Nanobody design against phosphoribosyl-ATP pyrophosphatase

The site on this bacterial phosphoribosyl-ATP pyrophosphatase posed a problem of charge. Its helices were crowded with acidic side chains, interrupted by lysine, histidine, tyrosine and cysteine. Carboxylates are costly to pull out of water, so a binder covering them has to offer something in return. None of these nanobodies was made or assayed, and all structures and outcomes were computed.

Target sequence: MNHKSRPLDSLEQTILSRKQSPSEKSYTTQLLTGGIEKIGGKIIEEAAEVVEAAGESGEEGRQHTICEAGDVLYHLLVLMAYRGVSLAEVEAELARRFGVSGLEEKASRER

Starting nanobody: EVQLVESGGGVVQPGGSLRLSCAASGFTLRLYRMYWYRQAAGIERELIASIRRRRRRNYVDSVKGRFTISRDNSENTMYLQMNSLRAEDTGLYYCAAARGSPLDIGDYWGQGTLVTVSS

Structure prediction before any mutation:
Amino acid sequence: MNHKSRPLDSLEQTILSRKQSPSEKSYTTQLLTGGIEKIGGKIIEEAAEVVEAAGESGEEGRQHTICEAGDVLYHLLVLMAYRGVSLAEVEAELARRFGVSGLEEKASRER
Amino acid sequence: EVQLVESGGGVVQPGGSLRLSCAASGFTLRLYRMYWYRQAAGIERELIASIRRRRRRNYVDSVKGRFTISRDNSENTMYLQMNSLRAEDTGLYYCAAARGSPLDIGDYWGQGTLVTVSS
Repeated sequence: MNHKSRPLDSLEQTILSRKQSPSEKSYTTQLLTGGIEKIGGKIIEEAAEVVEAAGESGEEGRQHTICEAGDVLYHLLVLMAYRGVSLAEVEAELARRFGVSGLEEKASRER
Repeated sequence: EVQLVESGGGVVQPGGSLRLSCAASGFTLRLYRMYWYRQAAGIERELIASIRRRRRRNYVDSVKGRFTISRDNSENTMYLQMNSLRAEDTGLYYCAAARGSPLDIGDYWGQGTLVTVSS
């Protein structure tokens, strides 16, 4: 049994589940059906709301920013799933930029 | 206890108006996205209007220009102003609230309020 999943891993799994078992009542299914144009539009829209929220003062602005960032991440993961890209692949690319190979990253997880 | 309670439904003639309310208790609406759904007899529930945590509103084409969604965070309540009502607007109207993530297990839903548009 693997350790408890991170929230982003769990979110990815939920999105993949909706892709495999479509439902017209599912917002994720509606996004996937709409394709790149619909999903991309939402990513841009939510990103603008993160920026707006970040400009708000106080703890209320901070909490608003947290919520909007979550929405950006969700829509980005939907686009990635639409295109067949996993979160792990994106993380591997980021690790490569830090000078960590995919092989070294895999070995680190096993430790 | 967490609840969303709709009110304001009723019987109205074509061309008339109604204002629906969706009051939240047990949580504050401020950080939630809010939605109105409509279910006519024999048809699947459909999303008709939504309002984000601030001001952005979206509507399906069949209600654009006739319905206005709004929210009052100080009253912890969302509204749907329905004008120029038509027979096809008849149905059970539900409100819903979500933090904007499909992982919001058990998205909060109201029990519905009936709107009947008839001569």

In the starting model, the binder's CDR1 laid Arg30 against target Glu60 and Leu31 against Gln63 and Cys67. Binder Arg33, along with Arg52, Arg53, Arg54 and Arg56 of CDR2, formed salt bridges across the acidic surface. In CDR3, Pro102 rested on target Tyr74, and Leu103 on target Leu11 and Thr14. Every mutation was made in the binder, starting from the best design so far, called the baseline.

With Arg99→Ile and Gly100→His in CDR3, computed binding went down. Both original residues had grazed target Asp71, and Arg99 also Cys67. The mutant could not be placed reliably, so lost charge and crowding near Asp71 were only possible explanations.

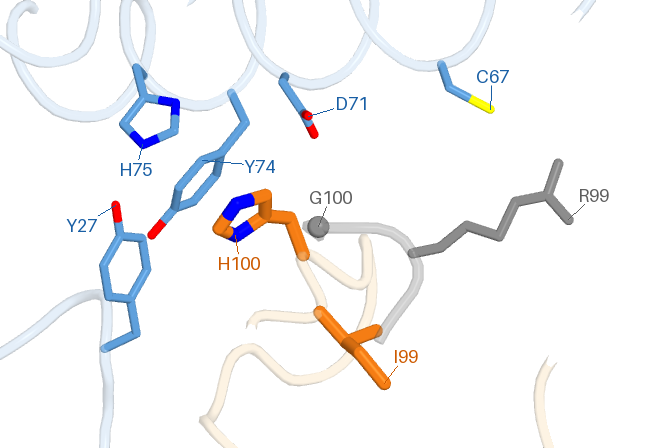
Arg99→Ile and Gly100→His near target Cys67 and Asp71, with old side chains gray, new ones orange and target residues blue. In every panel, a dashed line is a polar contact in that particular model; the text counts only contacts that most of the models share.

The CDR2 pair Arg52→Ser and Arg53→Gln ranked lower. Arg52 had formed salt bridges with target Glu45, Glu46 and Glu49, while Arg53 had paired with Glu68 and Asp71 and lain against His64 and Cys67. Neutral replacements could not supply those charge pairs, which may be why no dependable pose emerged.

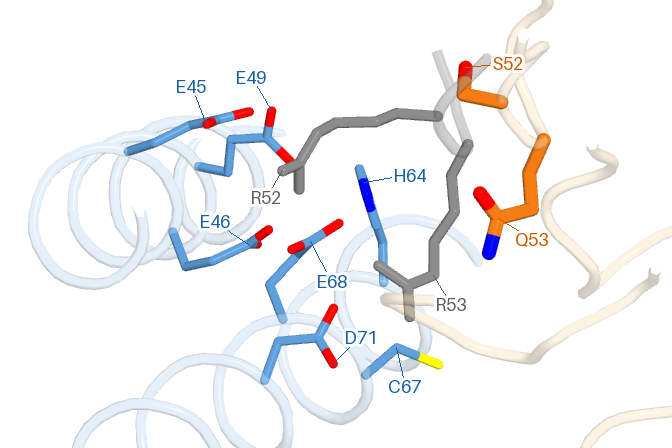
Arg52→Ser and Arg53→Gln with target Glu45, Glu46, Glu49, Glu68 and Asp71.

Combining Arg54→Asp, Arg99→Asn and Pro102→Ala lowered computed binding. Arg54 had bridged to target Glu56 and leaned on His64, and Pro102 had covered Tyr74. An aspartate might repel Glu56, but the new geometry was uncertain and no mutation could be singled out.

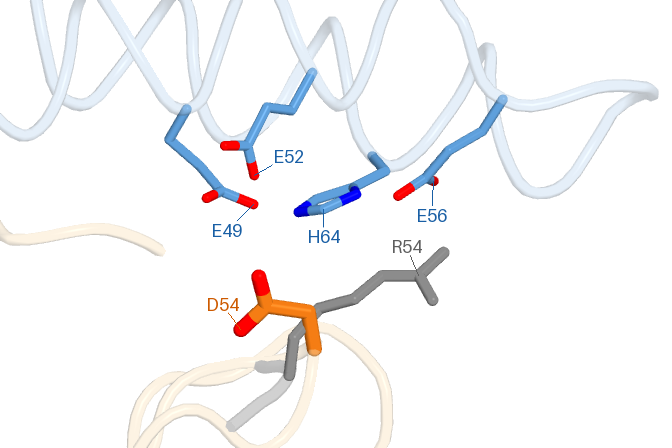
Arg54→Asp beside target Glu56 and His64.

A design carrying Arg30→Thr and Arg52→Glu ranked about level with the baseline and was not kept. Thr30 only brushed target Glu60. Glu52 formed a salt bridge with target Lys42, formerly a like-charged neighbor, but sat close to Glu45, Glu46 and Glu68. Either charge at position 52 thus appeared to bring both attraction and repulsion.

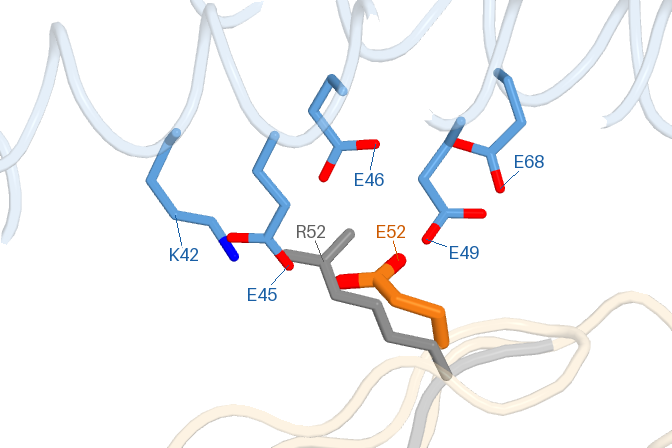
Arg52→Glu among target Lys42, Glu45, Glu46 and Glu68.

After Arg33→Glu and Arg53→Val, computed binding fell. Both arginines had paired with target Glu68 and Asp71, and Arg33 also with Glu46. No convincing complex was found, plausibly because this acidic cluster lost its positive partners and faced another carboxylate.

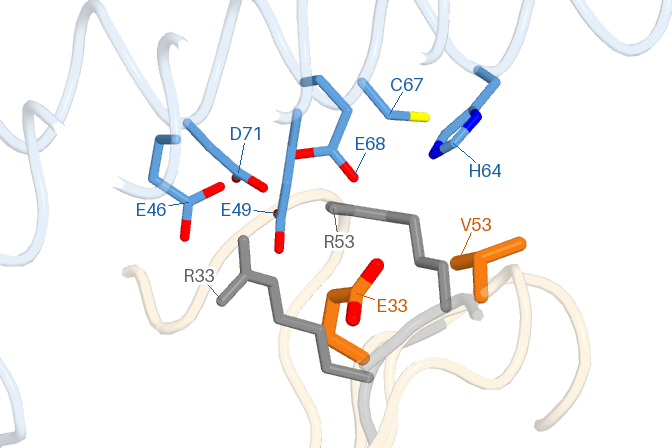
Arg33→Glu and Arg53→Val with target Glu46, Glu68 and Asp71.

Gly100→Lys, on its own, ranked lower. The glycine had lightly touched target Asp71, so a positive charge might have seemed suitable, yet the mutant had no trustworthy pose. The loop may have needed glycine's small size or backbone freedom.

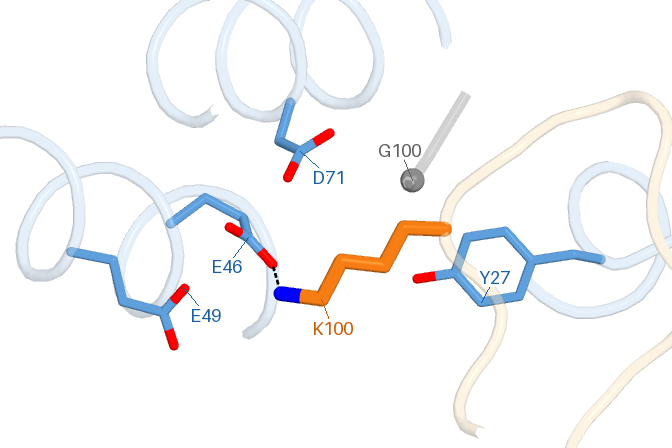
Gly100→Lys near target Tyr27 and Asp71.

Together, Arg54→Lys, Arg56→His and Leu103→Thr left computed binding about unchanged, and the baseline stayed. Lys54 preserved the contacts with target Glu56 and His64. His56 gave up the bridge to Glu49, and Thr103 the packing on Leu11 and Thr14, while binder Ser101 gained contact with target Tyr27. The losses were apparently minor or offset.

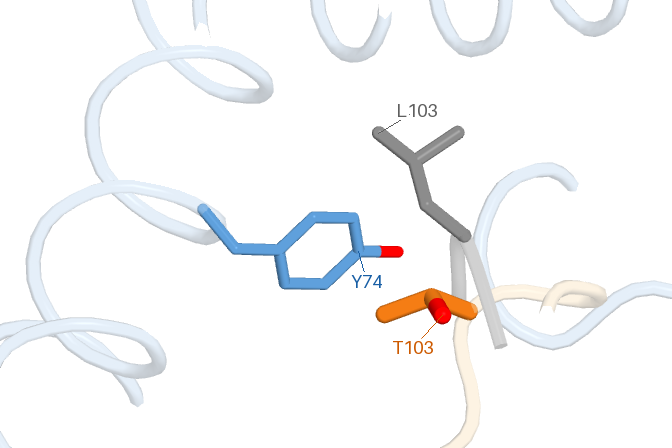
Leu103→Thr near target Tyr74, with the old binder laid onto the new pose.

Arg56→His alone made little difference to the ranking and was not carried forward. The salt bridge to target Glu49 again vanished without a steady replacement. It seemed dispensable, perhaps because binder Arg52 also reached that glutamate.

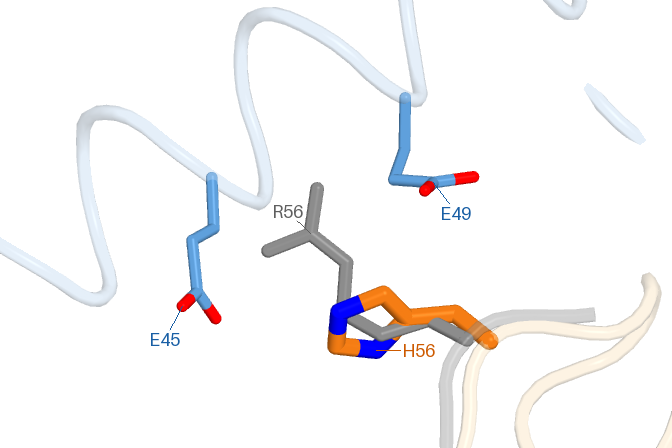
Arg56→His beside target Glu45 and Glu49.

With Arg52→Asn, computed binding held roughly steady, leaving the baseline in place. Asn52 lost the arginine's salt bridges and merely skimmed target Glu49, but also removed a like charge from beside Lys42. Binder Arg54 picked up bridges to target Glu49 and Glu52, which may have compensated.

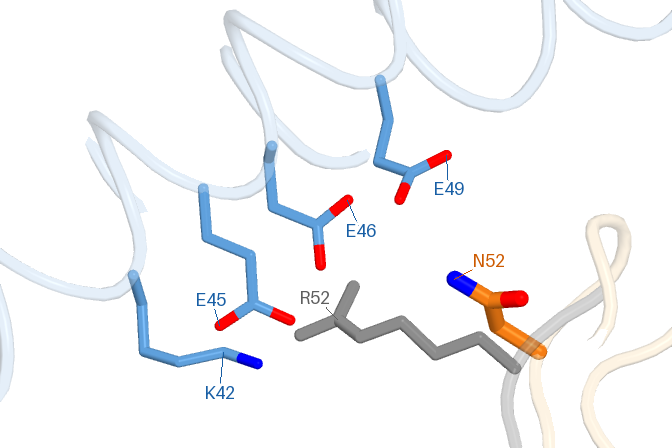
Arg52→Asn among target Lys42, Glu45, Glu46 and Glu49.

Arg30→Ser in CDR1 ranked higher and became the baseline. The arginine had lain against target Glu60 without a salt bridge, and serine hardly reached that residue. The contacts did not explain the gain, although confining a long, flexible side chain may have cost more than it returned.

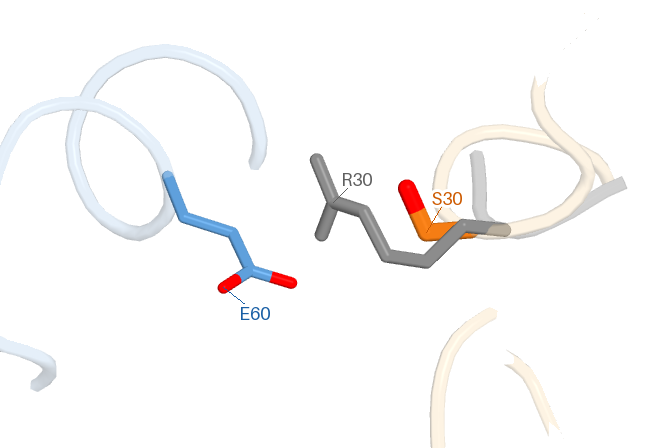
Arg30→Ser beside target Glu60.

Adding Leu31→Phe, Pro102→Leu and Gly106→Ile sent computed binding down. Phe31 retained target Gln63 and His64 but traded Cys67 for Glu60. Leu102 packed against target Leu11 and Tyr74, where proline had only grazed Tyr27 and Tyr74, and position 106 stayed out of steady contact. Losing Cys67 was one possible cause.

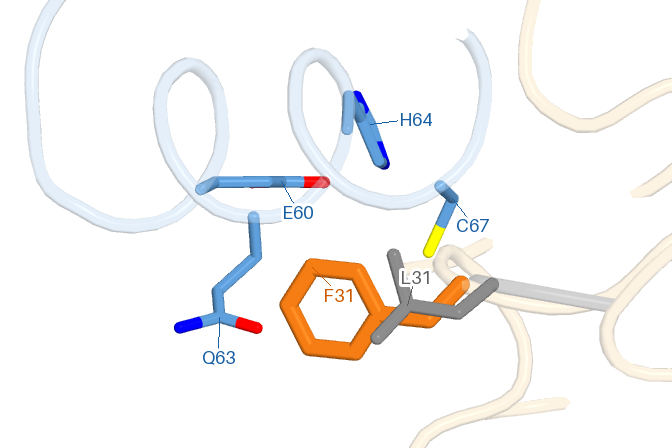
Leu31→Phe with target Glu60, Gln63, His64 and Cys67.

The CDR3 mutation Ile105→Phe ranked lower. Isoleucine had brushed target Lys25, whereas phenylalanine found no lasting partner. Binder Pro102 gained packing on target Tyr27 and binder Leu103 lost Thr14, suggesting that the ring acted indirectly by shifting the loop.

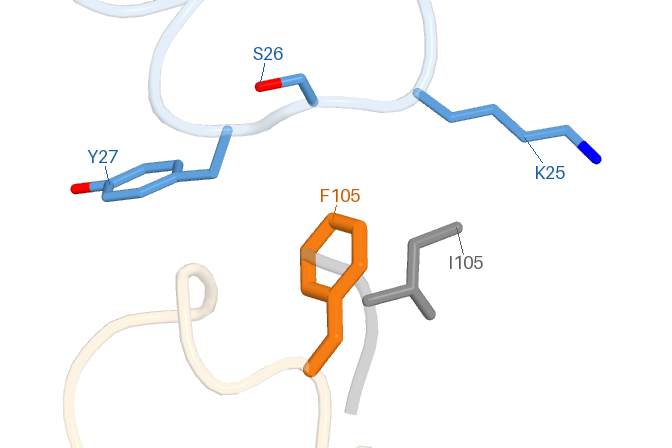
Ile105→Phe near target Lys25, Ser26 and Tyr27.

With Arg53→Tyr, Arg56→Asn and Arg99→Lys, computed binding dropped steeply, and no reliable placement remained. The mutations removed the partner of target Glu68 and Asp71 at position 53 and that of Glu49 at position 56; Arg99 had only skimmed Cys67. Since histidine had been tolerated at 56, Arg53 was the leading suspect.

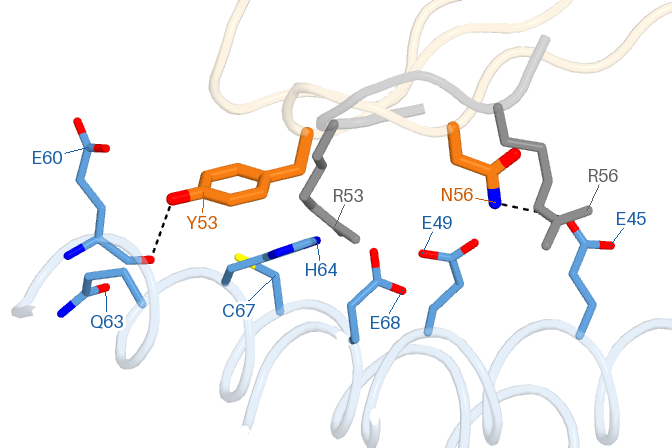
Arg53→Tyr and Arg56→Asn with target Glu49, His64, Cys67 and Glu68.

Ser30→Tyr with Arg53→Lys ranked lower and left the pose unresolved. Lysine kept the charge but lacked arginine's broad guanidinium group, which may have been needed to span target Glu68 and Asp71. A bulky tyrosine near target Glu60 could also have been responsible.

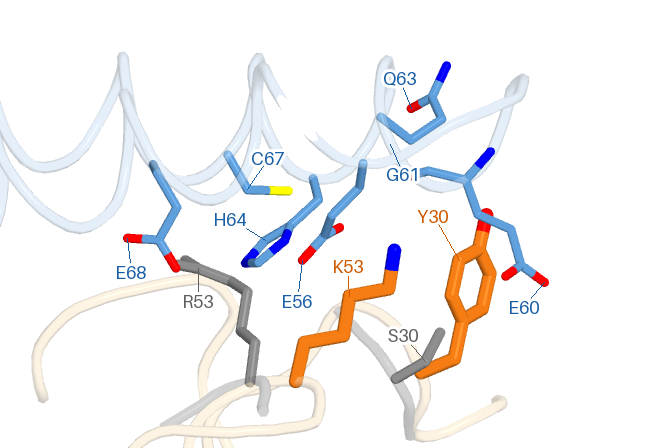
Ser30→Tyr and Arg53→Lys with target Glu60, His64 and Glu68.

With Arg52→Tyr and Ser101→Pro, computed binding went up, and both entered the baseline. Tyr52 hydrogen-bonded to target Lys42, Glu45 and Glu46 and lay against Glu45 and Glu49. A neutral hydroxyl can both donate and accept, which plausibly suited this patch of mixed charge. Pro101 exchanged serine's backbone hydrogen bond to target Asp71 for packing on Tyr27 and Asp71, keeping Tyr74. Binder Arg56 also gained a bridge to Glu45, while Leu103 left target Leu11 and Thr14. Neither mutation could be credited alone.

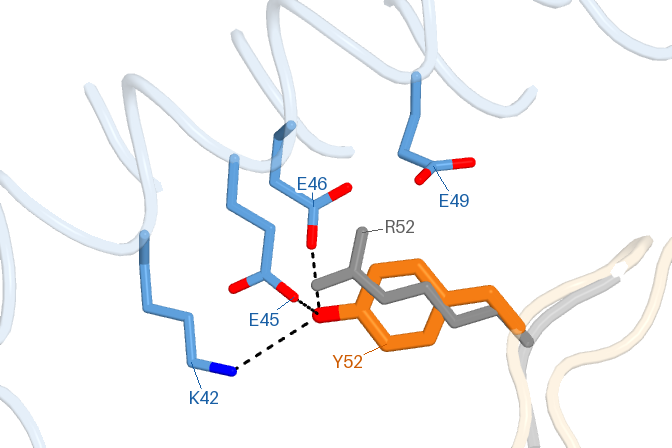
Arg52→Tyr among target Lys42, Glu45, Glu46 and Glu49.

The design with Arg54→Ser and Gly100→Tyr ranked far lower. Arg54 had by then been pairing with target Glu56 and Glu60 while resting on His64. Losing that charge, placing a ring near target Asp71, or both could have accounted for the lack of a credible pose.

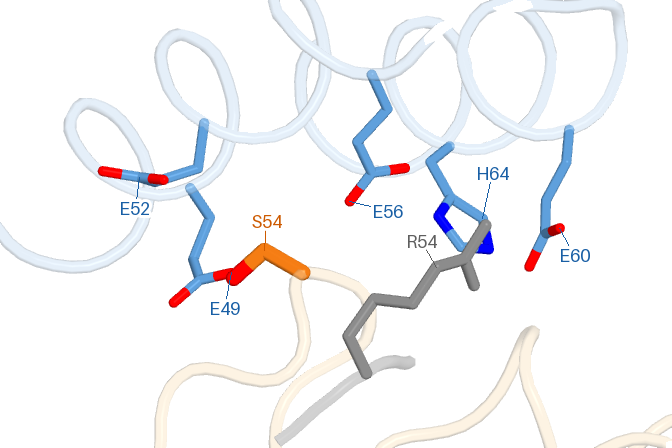
Arg54→Ser with target Glu56, Glu60 and His64.

Arg33→His and Pro101→Ala drove computed binding sharply down. His33 just reached target Asp71, where arginine had bridged Glu46, Glu68 and Asp71. Binder Leu31 also lost His64 and Cys67, and Tyr52 its bond to Lys42. Ala101 touched target Asp71 and Tyr74 much as the earlier serine had, so losing Arg33 seemed the likelier cause.

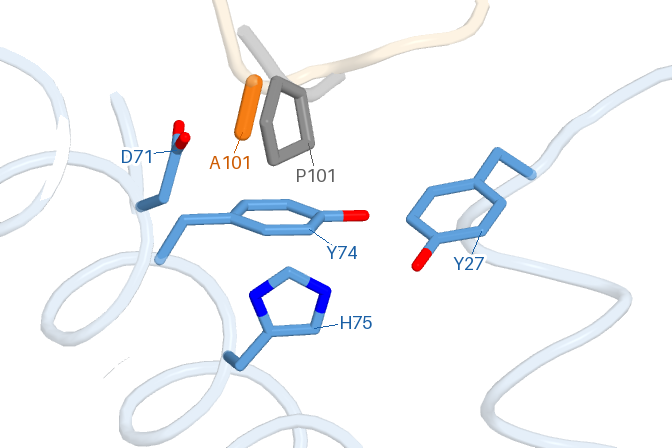
Pro101→Ala with target Tyr27, Asp71 and Tyr74.

In CDR3, Pro102→Glu, Leu103→Ala and Gly106→Leu together ranked higher and formed the new baseline. Glu102 lay against target Tyr27 and Tyr74, where proline had met Leu11 and Tyr74. Ala103, replacing a disengaged leucine, brushed Tyr27, and Leu106 had no steady partner. Binder Asp104 lost its bridge to target Arg18 and took over from Pro101 against Tyr27, while Arg54 gained a hydrogen bond to target His64. The loop may have settled better as a whole.

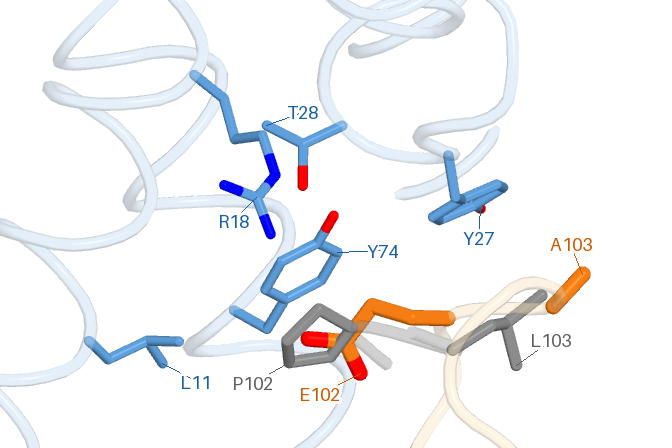
Pro102→Glu and Leu103→Ala with target Leu11, Arg18, Tyr27 and Tyr74.

After Arg53→His and Pro101→Ser, computed binding went far down. Arg53 had still bridged target Glu68 and Asp71, and Pro101 had covered Asp71, Tyr74 and His75. The mutant could not be positioned with confidence. Serine had been workable at 101 before, which pointed toward the shorter, mostly neutral histidine.

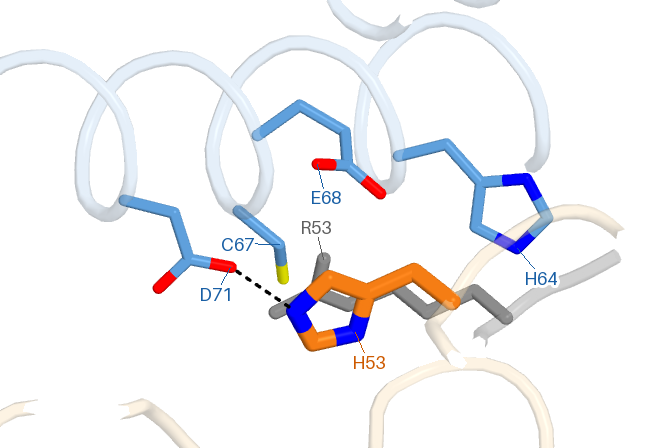
Arg53→His with target His64, Cys67, Glu68 and Asp71.

The best design overall carried Arg30→Ser, Arg52→Tyr, Ser101→Pro, Pro102→Glu, Leu103→Ala and Gly106→Leu. It ranked far higher than the start, and its interface was predicted with confidence.

Final nanobody: EVQLVESGGGVVQPGGSLRLSCAASGFTLSLYRMYWYRQAAGIERELIASIYRRRRRNYVDSVKGRFTISRDNSENTMYLQMNSLRAEDTGLYYCAAARGPEADILDYWGQGTLVTVSS

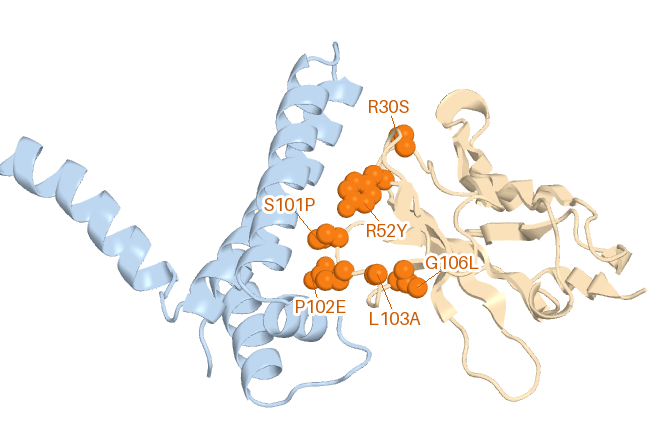
The final complex, with the target pale blue, the binder pale orange and side chains that differ from the start as orange spheres.

The predictions favored positive charge at particular places. Binder Arg33 and Arg53 between them served the target's Glu46, Glu68 and Asp71, and every design replacing either ranked lower, though always alongside other mutations. Binder position 54, facing target Glu56 and Glu60, appeared to need a long cation, with lysine tolerated. The arginines at binder positions 30, 52 and 56 were individually dispensable. The preferred design had a small polar serine at 30, hydrogen-bonded to target Glu60, and a neutral tyrosine at 52, where target Lys42 met the glutamates.

For packing, the models favored binder Leu31 on target Gln63, His64 and Cys67, and a CDR3 presenting Pro101, Glu102 and Asp104 to the patch around target Tyr27, Tyr74 and His75. They argued against large side chains at binder Gly100, phenylalanine at 105, and exchanging the central arginines even for histidine or lysine.